Student: The target is a helix-turn-helix transcriptional regulator from Pseudomonadota: MMTKSKQYIAGQIGRCIAKRRLAANLTQDQVAESLGIGYEAVSRMERGVTIPTIIRLAELADIFGCGIQELIIESSTRADDQSEQIRSMLAQLSKDDRKIILDTVETLYLRLKSP

The starting binder is a nanobody, numbered sequentially along its chain: QVQLQESGGGLVQAGGSLRLSCAASERTLKGYAMGWFRQGPGKEREFAAAIMGGSGNTYYADSVKGRFTISRDNDKNTVYLQMNSLKPDDTAVYYCAAGRGLGIYTITRPEKYQYWGQGTQVTVSS

In silico complex, binder last:
Amino acid sequence: MMTKSKQYIAGQIGRCIAKRRLAANLTQDQVAESLGIGYEAVSRMERGVTIPTIIRLAELADIFGCGIQELIIESSTRADDQSEQIRSMLAQLSKDDRKIILDTVETLYLRLKSP
Amino acid sequence: QVQLQESGGGLVQAGGSLRLSCAASERTLKGYAMGWFRQGPGKEREFAAAIMGGSGNTYYADSVKGRFTISRDNDKNTVYLQMNSLKPDDTAVYYCAAGRGLGIYTITRPEKYQYWGQGTQVTVSS
């Protein structure tokens, strides 16, 4: 039986796991096979019935191709989502092209920040 | 759709080294597990090496451990297999593969990878 605090944390982690699994186009059965466990164990984690170990979260992060922090911390603001979009775009650019983008963003930010 | 293209194969004497490359086109390989499989004459395709997309953890078949090194360069969208101390038994067609949803229990299973290269021949002479 879990306390209120544990139920809240389990729910948060479970939603993060489900979100990243769906983003990776995986079923619960596919995740279970890759972890070597039953699909009901995956279902329980996603529903917040159980709290995964840190090791289990690291294994899930590899399966989903994401960072472990994305399974613990819900993306709760539009700025967080927008920051991730920018990061993804920069990762696909050369070093020189990334610098062009960063310089442009800084210029715009400084102009907009000044009343 | 991801297209994988291997390069770097060829003929080498026993004890020599080769470096295989696998470049992806059209899409980034970030987040994909990458594997190298090989098929020797008269043998089934077997796992050689893999690297996880997230953690970067590497896995090797016992037959190549200590001699082969897998690595990736996400900026170049390319995965490498450095093969040292080559033996005649390493003679095979080497295939690059990419997959999502792979974990420690599925990383060695070729049927779990979604994208495959055409293969490159490595021949090790005595």

How does it sit?

Tutor: All structures and outcomes here are computed, not measured. In the binder's CDR2, Met52 packs against target Asp62 and Ser55 hydrogen-bonds to it. In CDR3, Arg100 hydrogen-bonds to target Phe64, Gly101 to Ser34 and Ile63, and Thr106 to Ser34. Binder Tyr105 lies against Leu35 and Gly36, while Arg109 and Lys112 form salt bridges with Glu33.

Student: Substitutions are all in the binder, each candidate built on the best design so far, the parent. Take serine 55 to tyrosine, glycine 103 to proline and isoleucine 104 to tyrosine. Ser55 bonds to target Asp62, and the others graze Ser34. Do they reduce predicted affinity?

Tutor: Yes, greatly, and no reliable pose emerges. Losing the serine's bond or stiffening CDR3 could each be responsible.

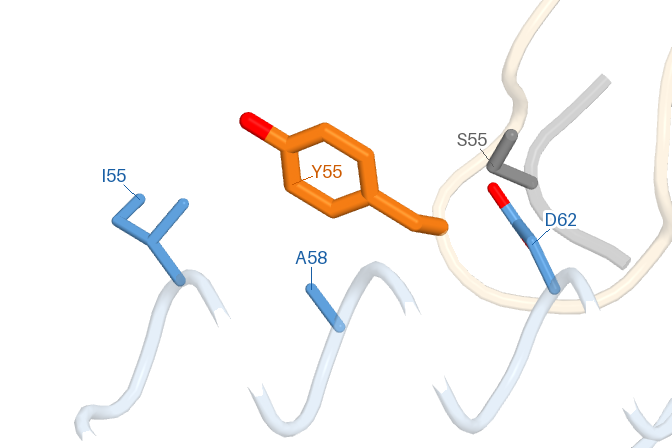
Serine 55 to tyrosine near target Ala58 and Asp62, with the old side chain gray, the new orange and target residues blue. Dashes in these pictures mark polar contacts in a single prediction; the text counts only contacts that most of the models share.

Student: Leucine 102 to tyrosine changes a residue that brushes target Ser34, Asp62 and Ile63. What is the predicted consequence?

Tutor: Decline, and a steep one. The binder finds no dependable placement, perhaps because the ring needs more room than this spot offers.

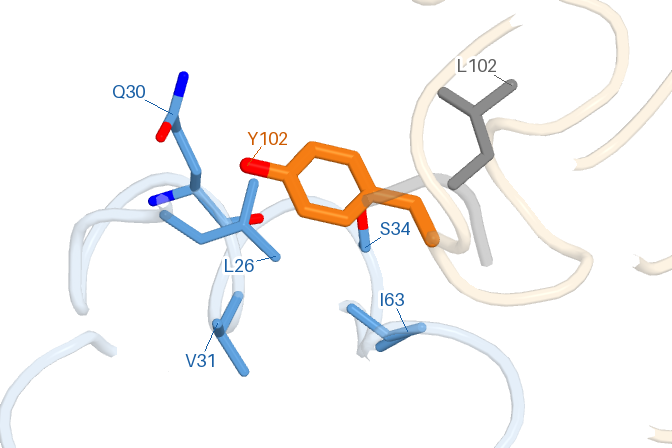
Leucine 102 to tyrosine, overlaid on the parent's pose near target Leu26, Ser34 and Ile63.

Student: What about methionine 52 to threonine with glycine 54 to valine? Met52 packs on target Asp62, which Gly54 hardly reaches. Is this predicted to be stronger or weaker?

Tutor: Stronger, so it becomes the parent. Thr52 packs against Asp62 and hydrogen-bonds to it. Val54 bonds to Asp62 through its backbone and rests against it and Gly65. The valine plausibly covers surface that glycine leaves bare, though either substitution could contribute.

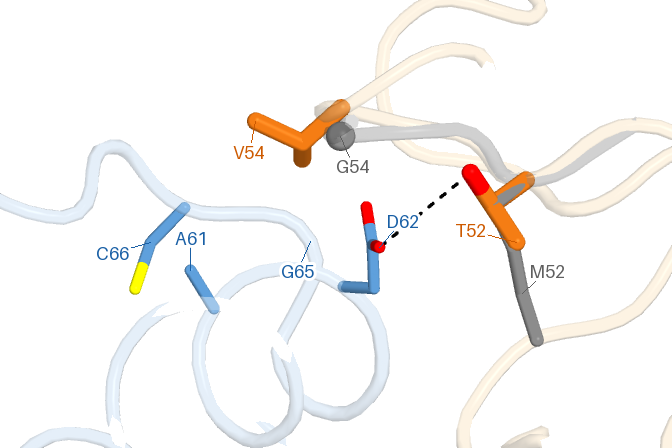
Glycine 54 to valine and methionine 52 to threonine in the new pose, beside target Asp62 and Gly65.

Student: Next come arginine 100 to histidine and glycine 101 to alanine. Arg100 now only skims target Ile63 and Phe64, while Gly101's backbone bonds to Ser34 and Ile63. Beneficial, detrimental or neutral?

Tutor: Detrimental, by prediction. His100 has no lasting contact. Ala101 keeps the Ser34 bond and touches target Leu26, but loses the Ile63 bond. Its methyl group may hinder a close backbone approach.

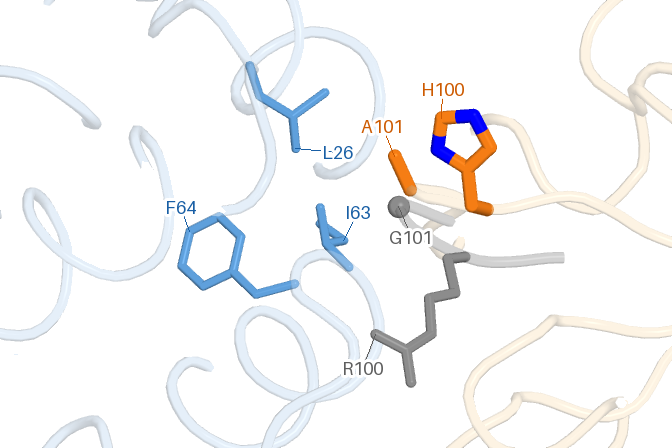
Glycine 101 to alanine and arginine 100 to histidine near target Leu26, Ile63 and Phe64.

Student: Consider glutamate 26 to tyrosine, threonine 52 to asparagine and leucine 102 to isoleucine. Glu26, in CDR1, has no steady partner, Thr52 bonds to target Asp62, and Leu102 touches lightly. Would this bind less well?

Tutor: No, about as well in the prediction, so the parent stays. Tyr26 remains unengaged, and Asn52 and Ile102 reproduce the old contacts, probably because their chemistry is similar.

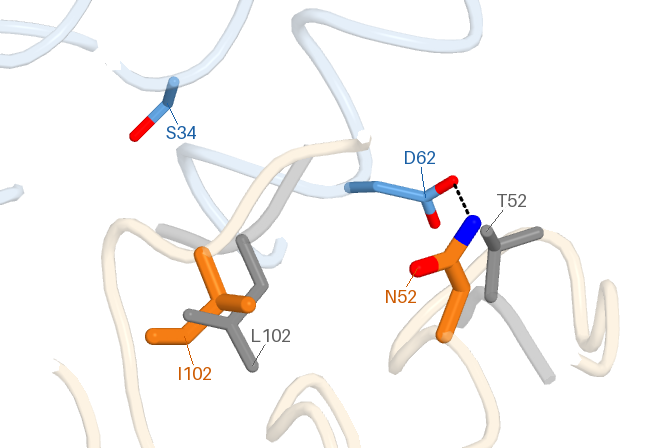
Threonine 52 to asparagine and leucine 102 to isoleucine near target Ser34 and Asp62.

Student: Tyr105 packs on target Leu35 and Gly36 and now shares a backbone bond with Ser34, while Arg109 pairs with Glu33. Do tyrosine 105 to leucine and arginine 109 to serine reduce predicted affinity?

Tutor: Yes, sharply, leaving no trustworthy pose. Serine cannot supply the salt bridge, a likely cost, although the leucine may share the blame.

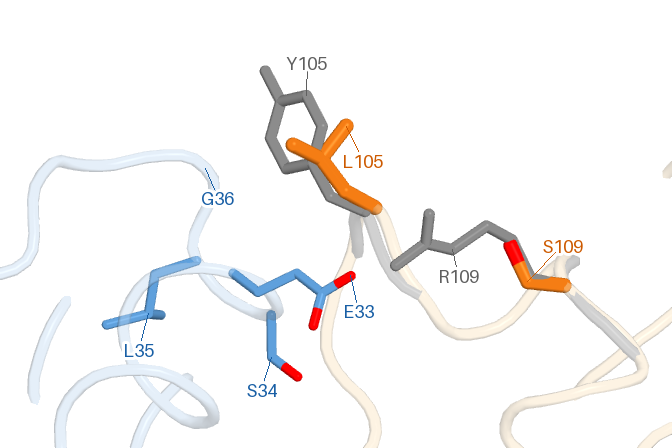
Tyrosine 105 to leucine and arginine 109 to serine, overlaid on the parent's pose near target Glu33 and Gly36.

Student: What verdict describes valine 54 to alanine with arginine 109 to leucine? Val54 rests on target Asp62 and Gly65, and Arg109 holds Glu33.

Tutor: Decline, predicted to be large, with no settled pose. Both candidates lacking Arg109 fare badly, suggesting its charge matters, but alanine also offers less packing surface.

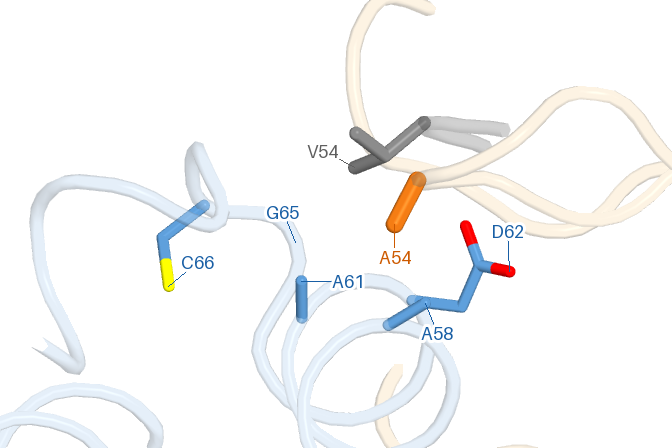
Valine 54 to alanine, overlaid on the parent's pose near target Asp62, Gly65 and Cys66.

Student: Lys112 also forms a salt bridge with target Glu33. Is lysine 112 to phenylalanine stronger or weaker than the parent?

Tutor: Weaker, as modelled. Phe112 still packs against Glu33, but touching a carboxylate apparently does not replace pairing with its charge.

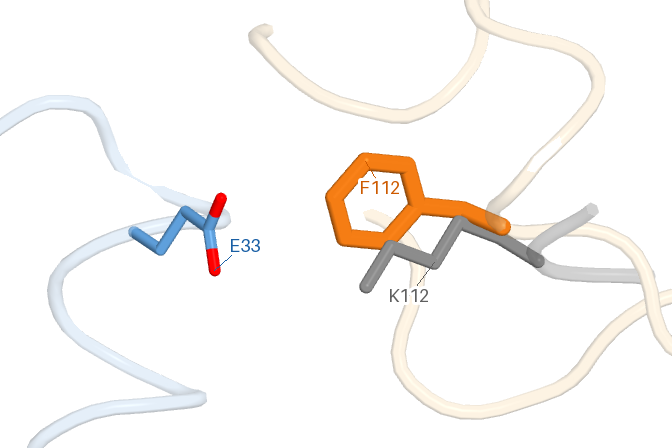
Lysine 112 to phenylalanine beside target Glu33.

Student: Which label fits glycine 101 to tyrosine, threonine 106 to lysine and lysine 112 to histidine? Gly101 bonds to target Ser34 and Ile63, Thr106 to Ser34, and Lys112 pairs with Glu33.

Tutor: Detrimental, heavily so in the prediction, with no credible placement. Crowding at 101, a lost hydroxyl at 106 and a mostly uncharged histidine are all possible causes.

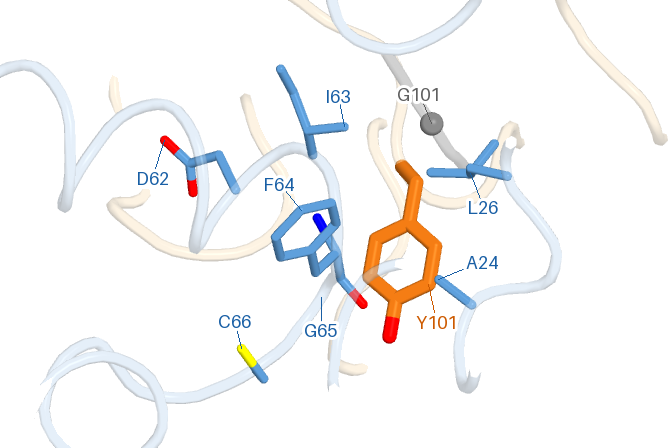
Glycine 101 to tyrosine, overlaid on the parent's pose near target Leu26, Ile63 and Phe64.

Student: Arg27, in CDR1, makes no persistent target contact. Would arginine 27 to valine bind less well?

Tutor: No, it is expected to bind about as well, and is not kept. Val27 has no steady partner either, which probably explains the indifference.

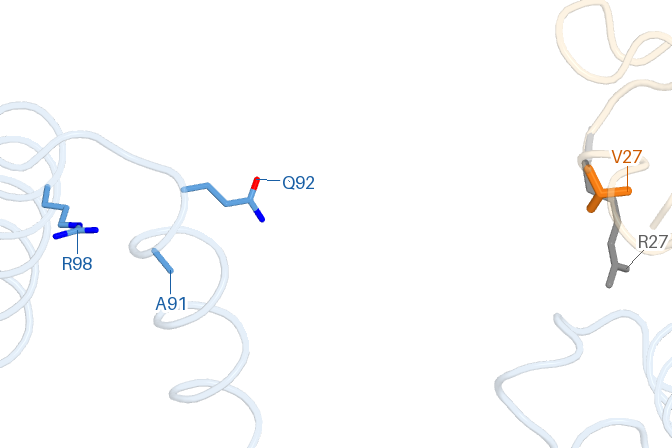
Arginine 27 to valine, shown with target Ala91, Gln92 and Arg98.

Student: Now glutamate 26 to leucine, threonine 52 to methionine and tyrosine 105 to phenylalanine. Glu26 is unengaged, Thr52 bonds to target Asp62, and Tyr105 contacts Ser34, Leu35 and Gly36. Do they reduce predicted affinity?

Tutor: No, they raise it, and all three enter the new parent. Binder Leu26 stays unengaged, Met52 packs on Asp62 without a hydrogen bond, and Phe105 keeps the tyrosine's contacts. These contacts don't explain the gain, but threonine's bond appears dispensable.

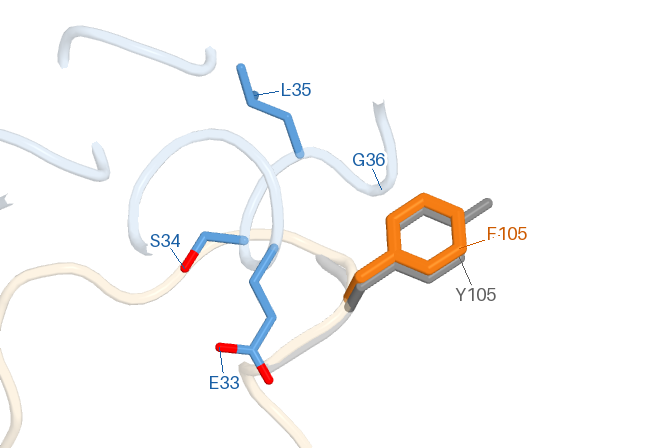
Tyrosine 105 to phenylalanine beside target Ser34, Leu35 and Gly36.

Student: Phe105 packs on target Leu35 and Gly36 and has that backbone bond to Ser34. What follows phenylalanine 105 to asparagine?

Tutor: Improvement is predicted, making this the parent. Asn105 keeps the Ser34 bond, packs on Ser34 and Gly36, and adds a hydrogen bond to Glu33's backbone. Its amide likely suits the exposed backbone at this helix end better than a ring does.

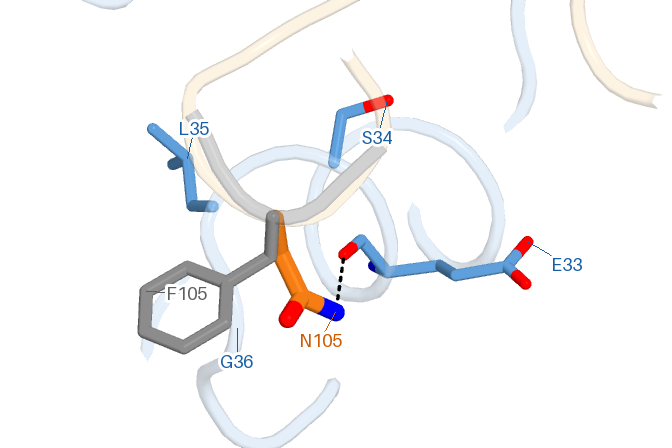
Phenylalanine 105 to asparagine in the new pose, beside target Glu33, Ser34 and Gly36.

Student: Take leucine 26 to threonine, glycine 103 to leucine and asparagine 105 to tyrosine. Binder Leu26 has no partner, Gly103 grazes target Ser34 and Ile63, and Asn105 bonds to Glu33 and Ser34. Stronger or weaker?

Tutor: Much weaker by prediction, and the pose shifts. Leu103 packs on Ser34 and Ile63, Tyr105 just on Glu33, and Thr26 stays unengaged. Earlier parents accommodate Tyr105, so the bulk at 103 may be displacing the loop.

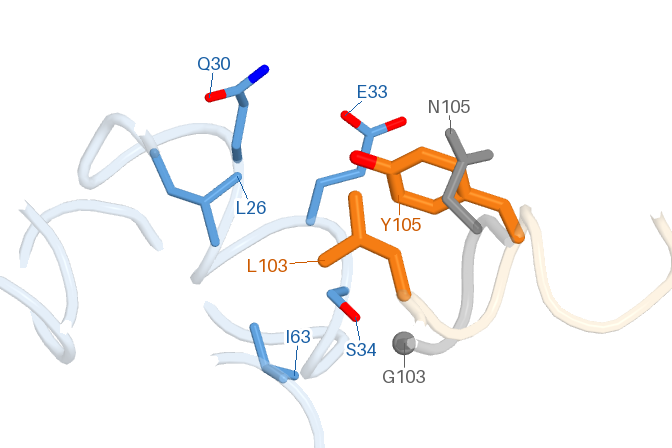
Asparagine 105 to tyrosine and glycine 103 to leucine in the new pose, near target Glu33, Ser34 and Ile63.

Student: Met52 packs on target Asp62 and Ser55 bonds to it. How would you label methionine 52 to lysine with serine 55 to arginine?

Tutor: Strongly detrimental in the prediction, with no convincing pose. Positive charges might seem ideal for an aspartate, but these long side chains probably cannot reproduce the serine's close fit.

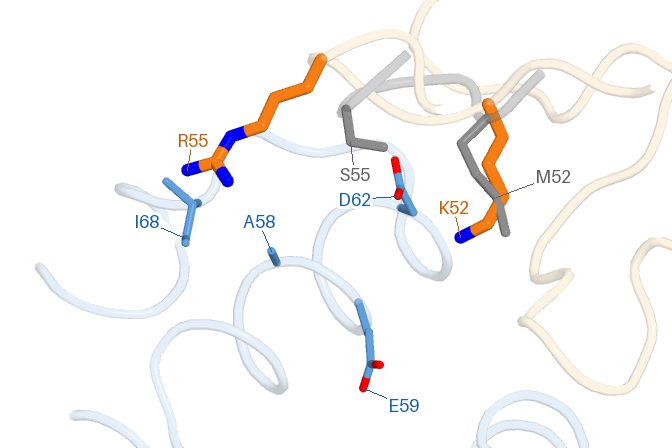
Serine 55 to arginine and methionine 52 to lysine, overlaid on the parent's pose near target Glu59 and Asp62.

Student: Would serine 55 to aspartate with asparagine 105 to serine bind less well? Ser55 bonds to target Asp62, and Asn105 to Glu33 and Ser34.

Tutor: Yes, far less well as modelled, and in a different pose. Asp55 merely brushes target Leu26, while Ser105 now bonds to Asp62. Repulsion between the aspartates may drive the move, alongside the lost asparagine bond.

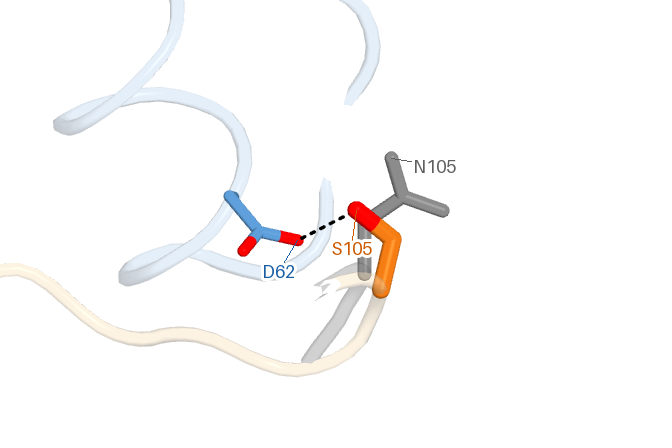
Asparagine 105 to serine in the new pose, beside target Asp62.

Student: Which design is best overall?

Tutor: The parent carrying glutamate 26 to leucine, glycine 54 to valine and tyrosine 105 to asparagine, with Met52 restored. It is predicted to bind far better than the start, though its interface is only moderately certain: QVQLQESGGGLVQAGGSLRLSCAASLRTLKGYAMGWFRQGPGKEREFAAAIMGVSGNTYYADSVKGRFTISRDNDKNTVYLQMNSLKPDDTAVYYCAAGRGLGINTITRPEKYQYWGQGTQVTVSS

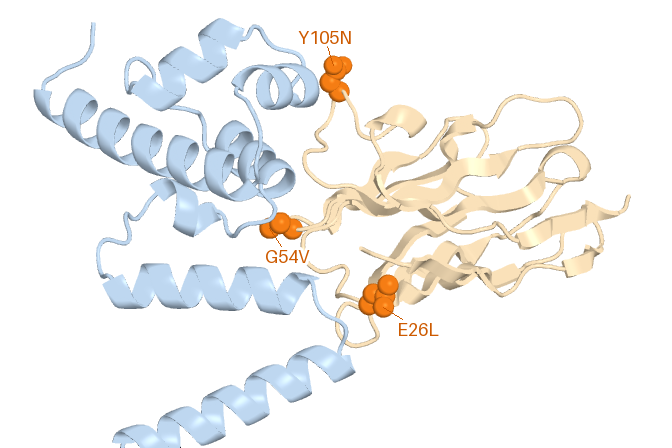
The final complex, with the target pale blue, the binder pale orange and side chains differing from the start as orange spheres.

Student: What does this target want from a binder?

Tutor: The predictions favor gripping two patches. Around target Asp62, they favor a small hydrogen-bonding serine at binder position 55 and valine at 54, which packs on Ala61, Asp62, Gly65 and Cys66. Position 52 accepts methionine, threonine or asparagine.

Around target Glu33 and Ser34, they favor positive charges at binder 109 and 112, Thr106's hydroxyl, and asparagine at 105. Backbone bonds from Gly101, Ile104 and Asn105 hold CDR3 against Ser34, with Gly101 also reaching Ile63.

They argue against a ring at 102 and an uncharged ring at 112. Less certainly, since these substitutions come in groups, they disfavor replacing Gly101, Gly103 or Arg109, and putting bulk or charge at 55.